Designing a minibinder against the insulin-like growth factor 1 receptor

The target is a fibronectin type-III domain of the human insulin-like growth factor 1 receptor.

Target sequence: DVLHFTSTTTSKNRIIITWHRYRPPDYRDLISFTVYYKEAPFKNVTEYDGQDACGSNSWNMVDVDLPPNKDVEPGILLHGLKPWTQYAVYVKAVTLTMVENDHIRGAKSEILYIRTNAS

Starting binder, the first template: NQEYIMMIRWIKIIIANYKVAIRKYKARRRMDLRNASSGARRREIRRLFNGLIRRKRIAIRQSRRLLAEIQRELREARRAQAATGQN

Every structure and binding outcome here is a computed prediction, with nothing measured in the lab.

Problem: What does F49Q, a change in the binder's second helix, do?

Solution: Predicted binding is weaker. Phe49 rests against the target's Leu96, whereas glutamine finds no lasting partner. The binder's Tyr25 also loses its contact with target Leu30, and its Arg28 loses a hydrogen bond to the target backbone. The hydrophobic ring probably steadies this whole neighborhood, and it stays.

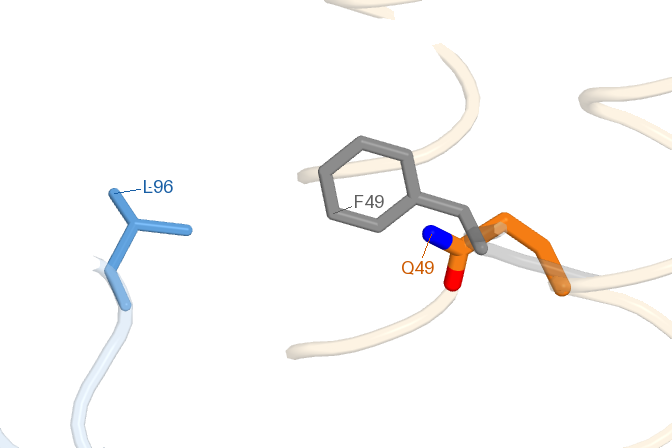
F49Q beside target Leu96, with the old side chain in gray, the new one in orange and the target in blue. The close-ups each come from a single predicted structure, whose polar contacts are dashed; the text follows the consensus of the predictions, so the two can differ.

Problem: How does W10N, in the first helix, fare?

Solution: Computed binding goes down sharply. Trp10 lies across the target's Ile16, Thr18, Pro74 and Gly75, and with asparagine there the binder cannot be placed with confidence. A small polar side chain likely cannot replace the broad surface of the indole ring.

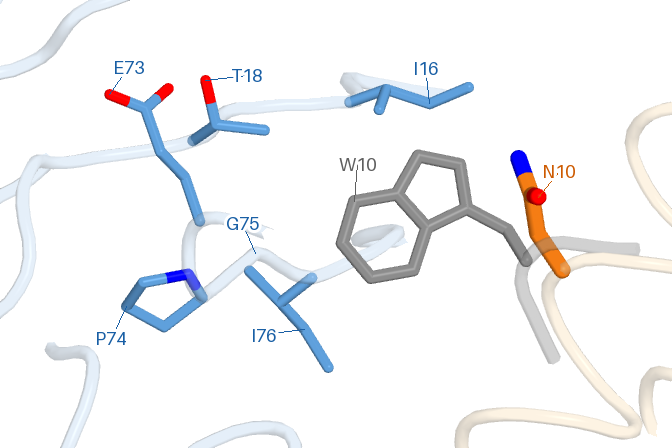
W10N with target residues including Ile16, Thr18, Pro74 and Gly75.

Problem: What happens with E73W, toward the end of the second helix?

Solution: The variant is predicted to bind far more weakly. The binder's Glu73 forms a salt bridge with the target's Arg14, which tryptophan cannot do, and no reliable arrangement of the complex emerges. Lost charge, added bulk or both could be responsible.

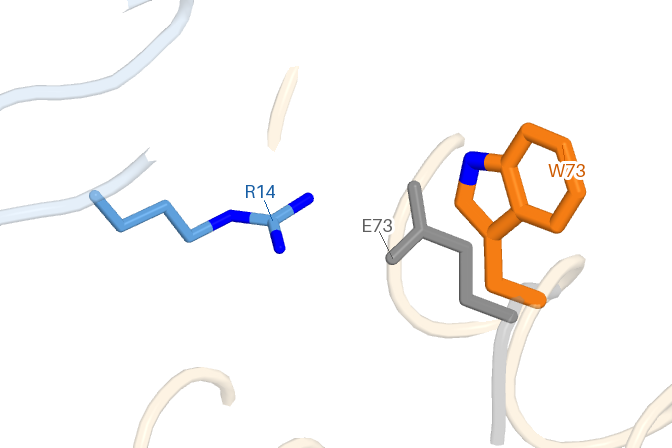
E73W next to target Arg14.

Problem: Does R28L, in the binder's first helix, make a difference?

Solution: Computed binding holds about level. The binder's Arg28 hydrogen bonds to the backbone of the target's own Arg28 and leans on target Leu96. Leucine exchanges these for contact with target Leu30, apparently an even trade. The template keeps arginine.

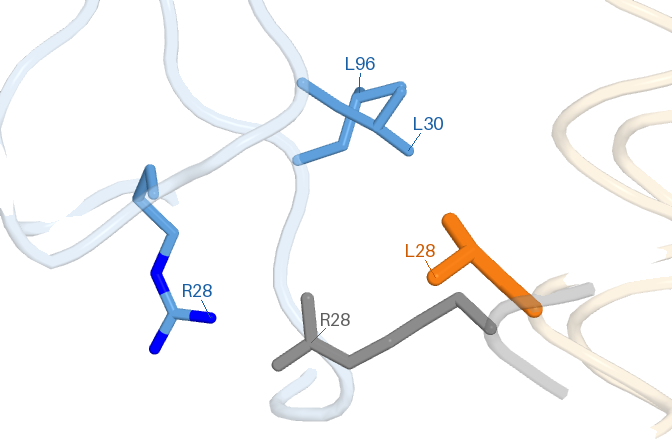
R28L among target Arg28, Leu30 and Leu96.

Problem: What comes of L66Q, in the second helix?

Solution: Predicted binding hardly moves. Like Leu66, glutamine sits against the target's His79, and it adds a hydrogen bond to target Arg14. Elsewhere, the binder's Arg28 loses its hydrogen bond to the target backbone. A neutral polar side chain seems acceptable here, but the change is not carried forward.

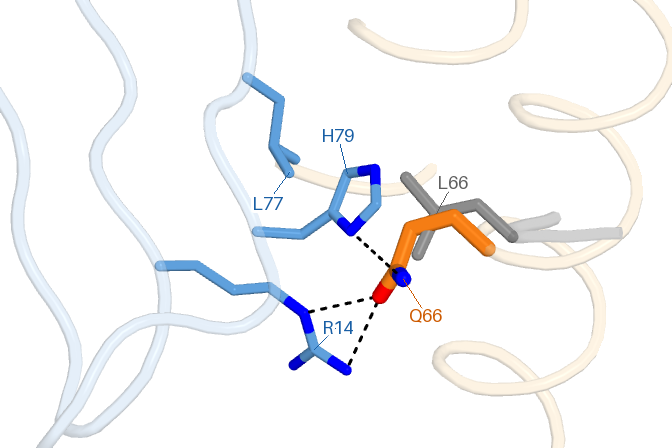
L66Q with target Arg14, Leu77 and His79.

Problem: How does the design respond to I14A, in the first helix?

Solution: There is little change in computed binding. Ile14 only grazes the target's Gly75 and Leu77, and alanine makes no consistent contact. In this template, trimming the side chain probably removes little useful packing. Isoleucine stays.

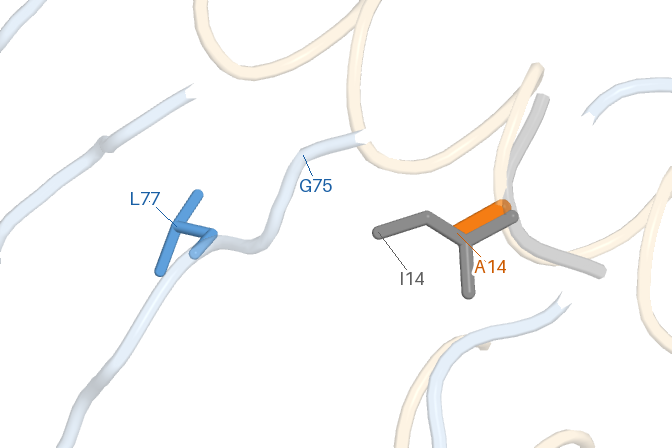
I14A near target Gly75 and Leu77.

Problem: What about L66K, back in the second helix?

Solution: Predicted binding is much weaker. With lysine replacing the leucine beside target His79, the binder has no trustworthy placement. Since glutamine is tolerated, polarity alone is an unlikely cause. The positive charge is a better suspect, given how near the target's Arg14 lies.

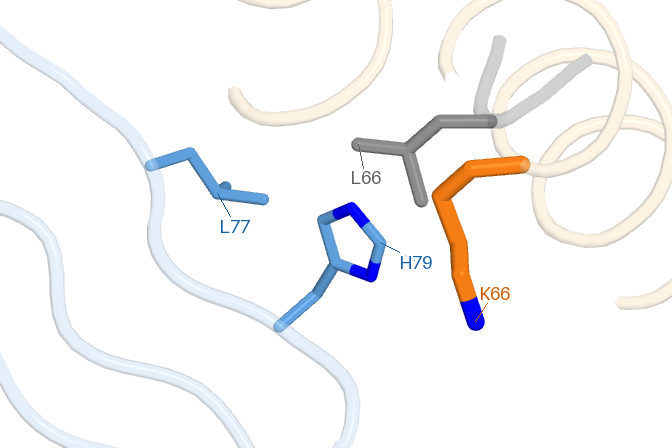
L66K with target Leu77 and His79.

Problem: What is the effect of E73Q, which turns an acid into an amide?

Solution: Computed binding goes down a long way, and the geometry of the complex becomes uncertain. Glutamine is about the size of glutamate but cannot form the salt bridge with target Arg14. Taken with E73W, this suggests that the negative charge itself matters.

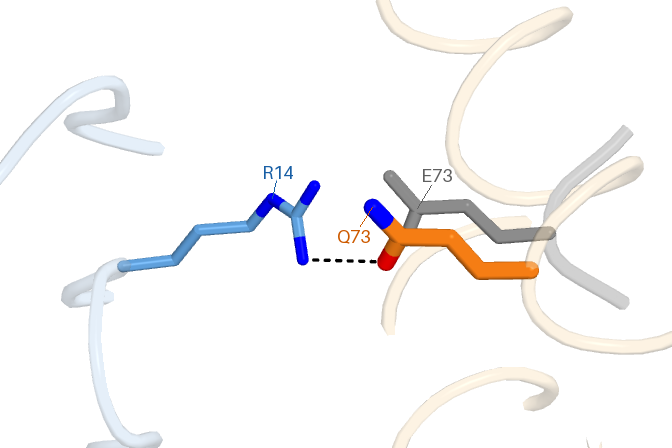
E73Q beside target Arg14.

Problem: Where does V20L, in the first helix, leave the design?

Solution: Predicted binding is about the same. Valine and leucine both meet the target's Pro68, and the extra carbon reaches no new partner. Either hydrophobic side chain seems adequate against the proline ring, and the template retains valine.

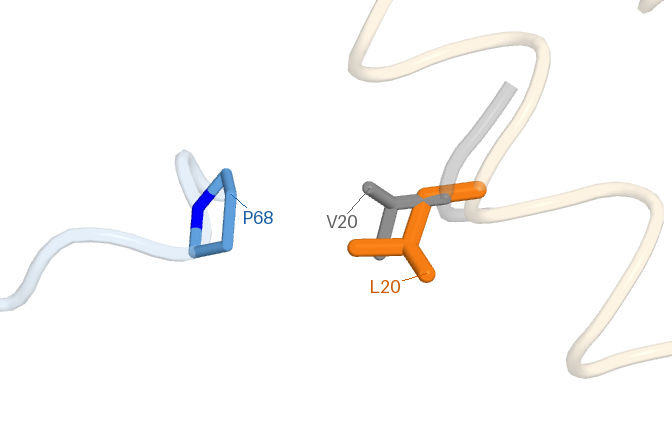
V20L next to target Pro68.

Problem: How does R28W, in the binder's first helix, turn out?

Solution: Computed binding is essentially unchanged, although the contacts rearrange. Tryptophan lies against the target's Arg28 and Ile31, giving up arginine's backbone hydrogen bond and its contact with target Leu96. The binder's Tyr25 shifts from target Leu30 to Ile31, where it also hydrogen bonds to the backbone, and binder Asp32 gains a salt bridge with target Arg28. This region appears to allow several comparable arrangements. The template is unaltered.

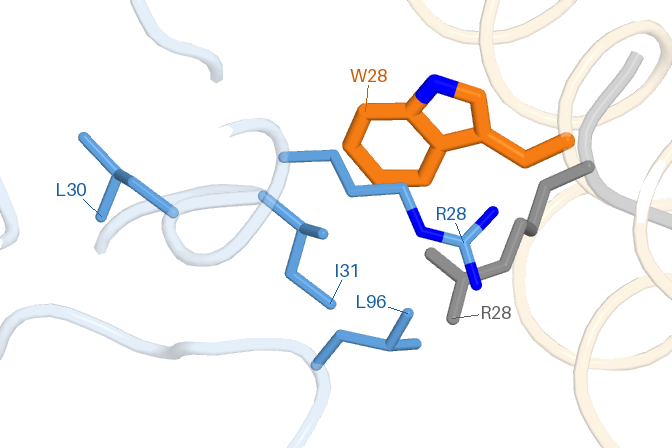
R28W among target Arg28, Leu30, Ile31 and Leu96.

Problem: What does I70K do in the second helix?

Solution: It makes predicted binding far weaker. Ile70 lies against the target's Arg14, and the lysine variant cannot be positioned reliably. A plausible reason is repulsion, since a positive charge replaces a hydrophobic group right beside the arginine.

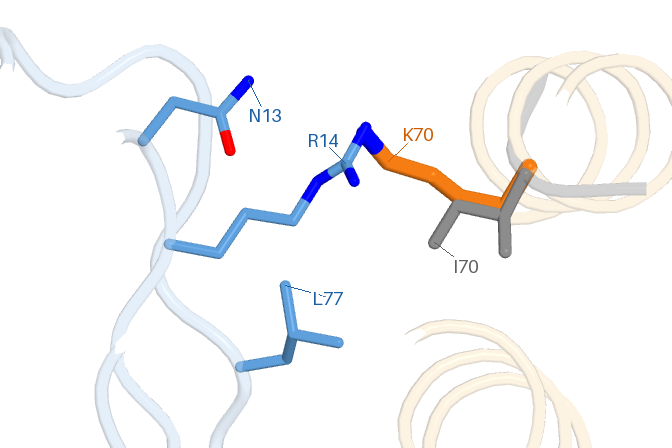
I70K, with the variant laid onto the template's pose, near target Asn13, Arg14 and Leu77.

Problem: What follows from N17A, in the first helix?

Solution: Computed binding goes up by a large margin. Asn17 sits against the target's Pro67 and Pro68, while alanine meets target Asp65. Its neighbors gain contacts too: binder Ile13 reaches target Pro67 and Val72, and binder Ala16 reaches target Pro68. The smaller side chain probably lets the helix settle closer to this loop, and alanine's preference for helices may also help. This variant becomes the template.

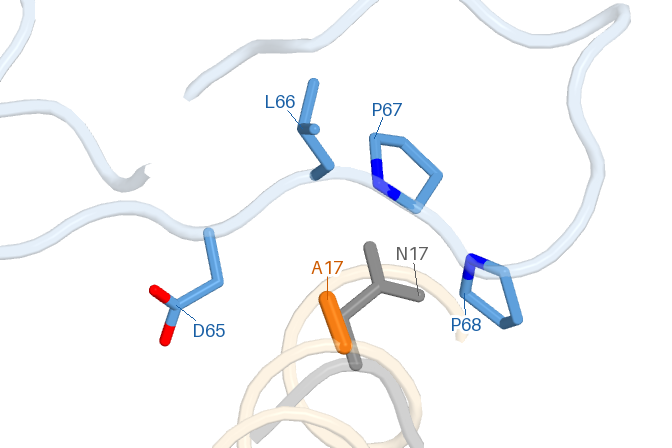
N17A with target Asp65, Leu66, Pro67 and Pro68.

Problem: On this template, how does E69Y in the second helix fare?

Solution: The prediction is for weaker binding. Glu69 makes a salt bridge with the target's Arg14, which tyrosine merely brushes, and the binder's Ile70 loses its contact with that arginine as well. An aromatic ring seems a poor substitute for the charge pair, so Glu69 stays.

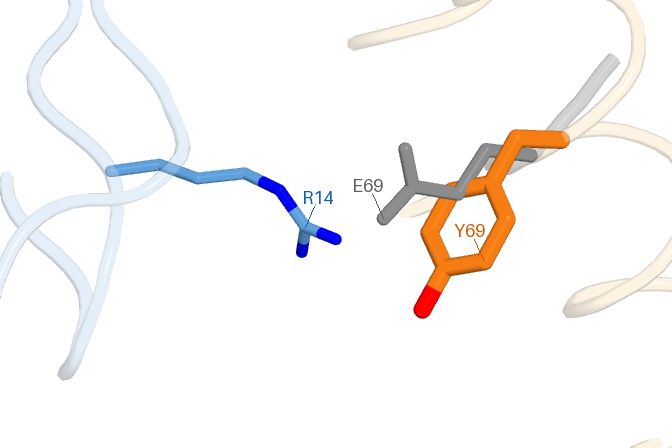
E69Y beside target Arg14.

Problem: Does L48M, in the second helix, shift anything?

Solution: Computed binding stays roughly where it is. Methionine rests on the target's Glu100 as leucine does, plausibly because the two are similar in size and greasiness. The binder's Tyr18 loses its packing against target Asp63 at no evident net cost. Leucine is retained.

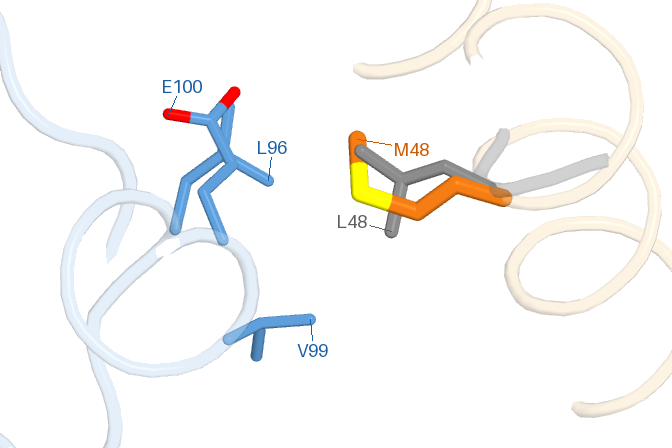
L48M with target Leu96, Val99 and Glu100.

Problem: What happens when I70V shortens a second-helix side chain?

Solution: Predicted binding is much as before. Valine only skims the target's Arg14, where isoleucine makes fuller contact. Close packing here therefore looks dispensable, which supports the idea that the trouble with I70K is its charge. The template keeps Ile70.

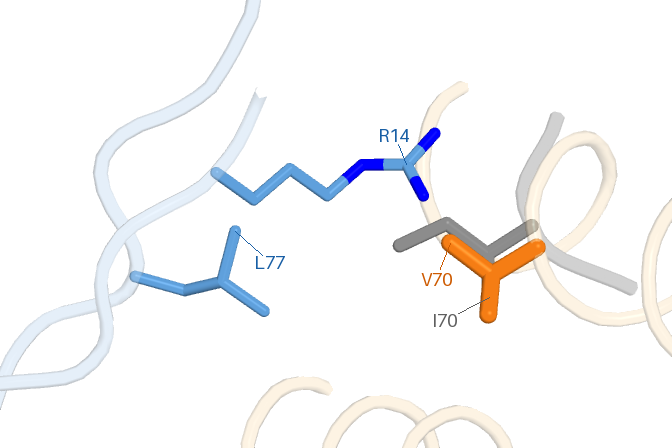
I70V near target Arg14 and Leu77.

Problem: What is the result of R55V, in the second helix?

Solution: Computed binding goes down. Arg55 forms a salt bridge with the target's Asp63, while valine has no lasting contact. The first helix is affected too: binder Ile13 moves from target Pro67 to Pro68, binder Ile14 leaves target Ile76, and binder Ala17 leaves target Asp65. A long, positive side chain may help keep the binder seated here, and arginine stays.

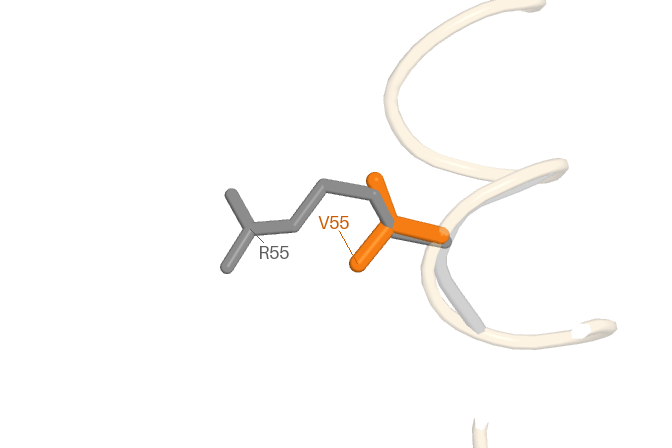
R55V, with the old binder laid onto the new pose and no target residue close enough to draw.

Problem: How does K56R, at the neighboring position, compare?

Solution: Predicted binding is stronger. In the template, Lys56 already forms salt bridges with the target's Asp63 and Asp65. Arginine keeps them, lies against Asp63 instead of Asp65, and adds a hydrogen bond to target Ser32. The binder's Leu48 also picks up target Val99. Arginine's broad guanidinium group can probably serve more partners at once than lysine's amine. K56R joins N17A in the template.

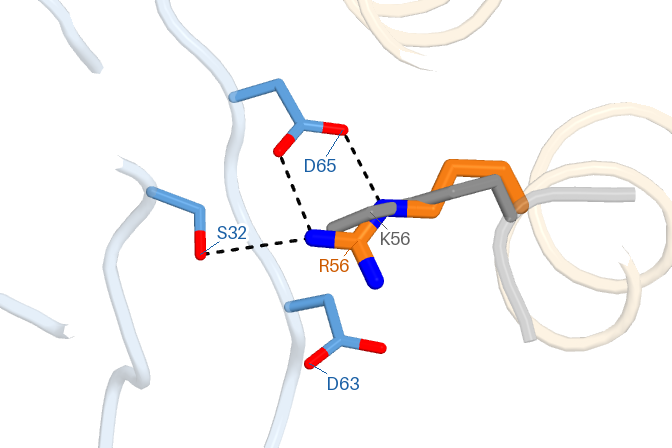
K56R among target Ser32, Asp63 and Asp65.

Problem: What does R55K, in the same helix, do?

Solution: Computed binding shows no real change. Lysine makes only glancing contact with target Asp63 in place of arginine's salt bridge, and binder Leu48 loses target Val99. Set against R55V, this suggests that a long, positive side chain is enough even without a steady bridge. Arg55 is kept.

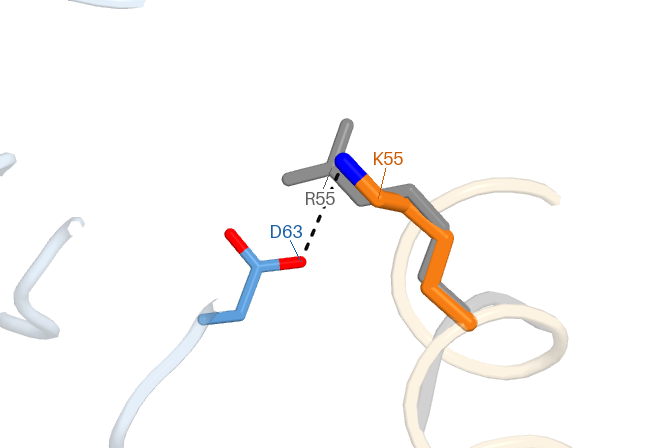
R55K beside target Asp63.

The best design overall is N17A/K56R, with much stronger predicted binding than the start and a confidently modelled interface.

Final sequence: NQEYIMMIRWIKIIIAAYKVAIRKYKARRRMDLRNASSGARRREIRRLFNGLIRRRRIAIRQSRRLLAEIQRELREARRAQAATGQN

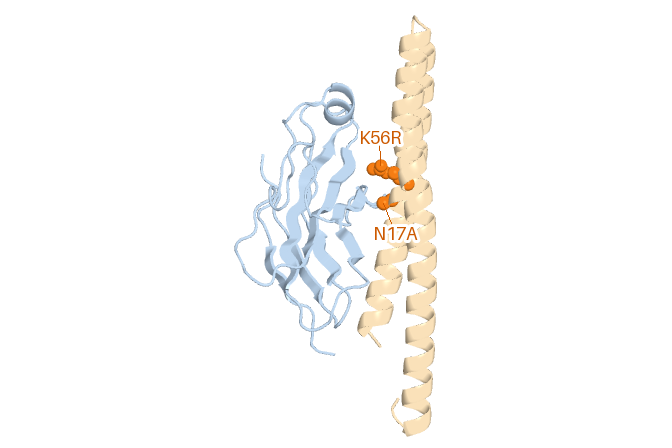
The whole final complex, with the target in pale blue, the binder in pale orange and the N17A/K56R side chains as orange spheres.

For this target, the predictions favor large aromatic side chains at binder positions 10 and 49. Tryptophan covers the strand surface around target Ile16, Thr18 and Gly75, and phenylalanine meets target Leu96. A polar amide at either position weakens computed binding. At position 17 they favor small alanine over asparagine, apparently to make room for the target loop from Asp65 to Pro68.

They also favor matching the local charge. The target's Arg14 calls for glutamates at binder positions 69 and especially 73, with uncharged residues at 66 and 70, where lysine should be avoided. The target's Asp63 and Asp65 call for long, positive side chains: arginine at binder position 56, and arginine or lysine rather than valine at 55.

Binder positions 14, 20, 28 and 48 tolerate the changes tried, without predicted gain. The priorities are to preserve the aromatic packing, keep position 17 small, and face each of these charged patches with the opposite charge.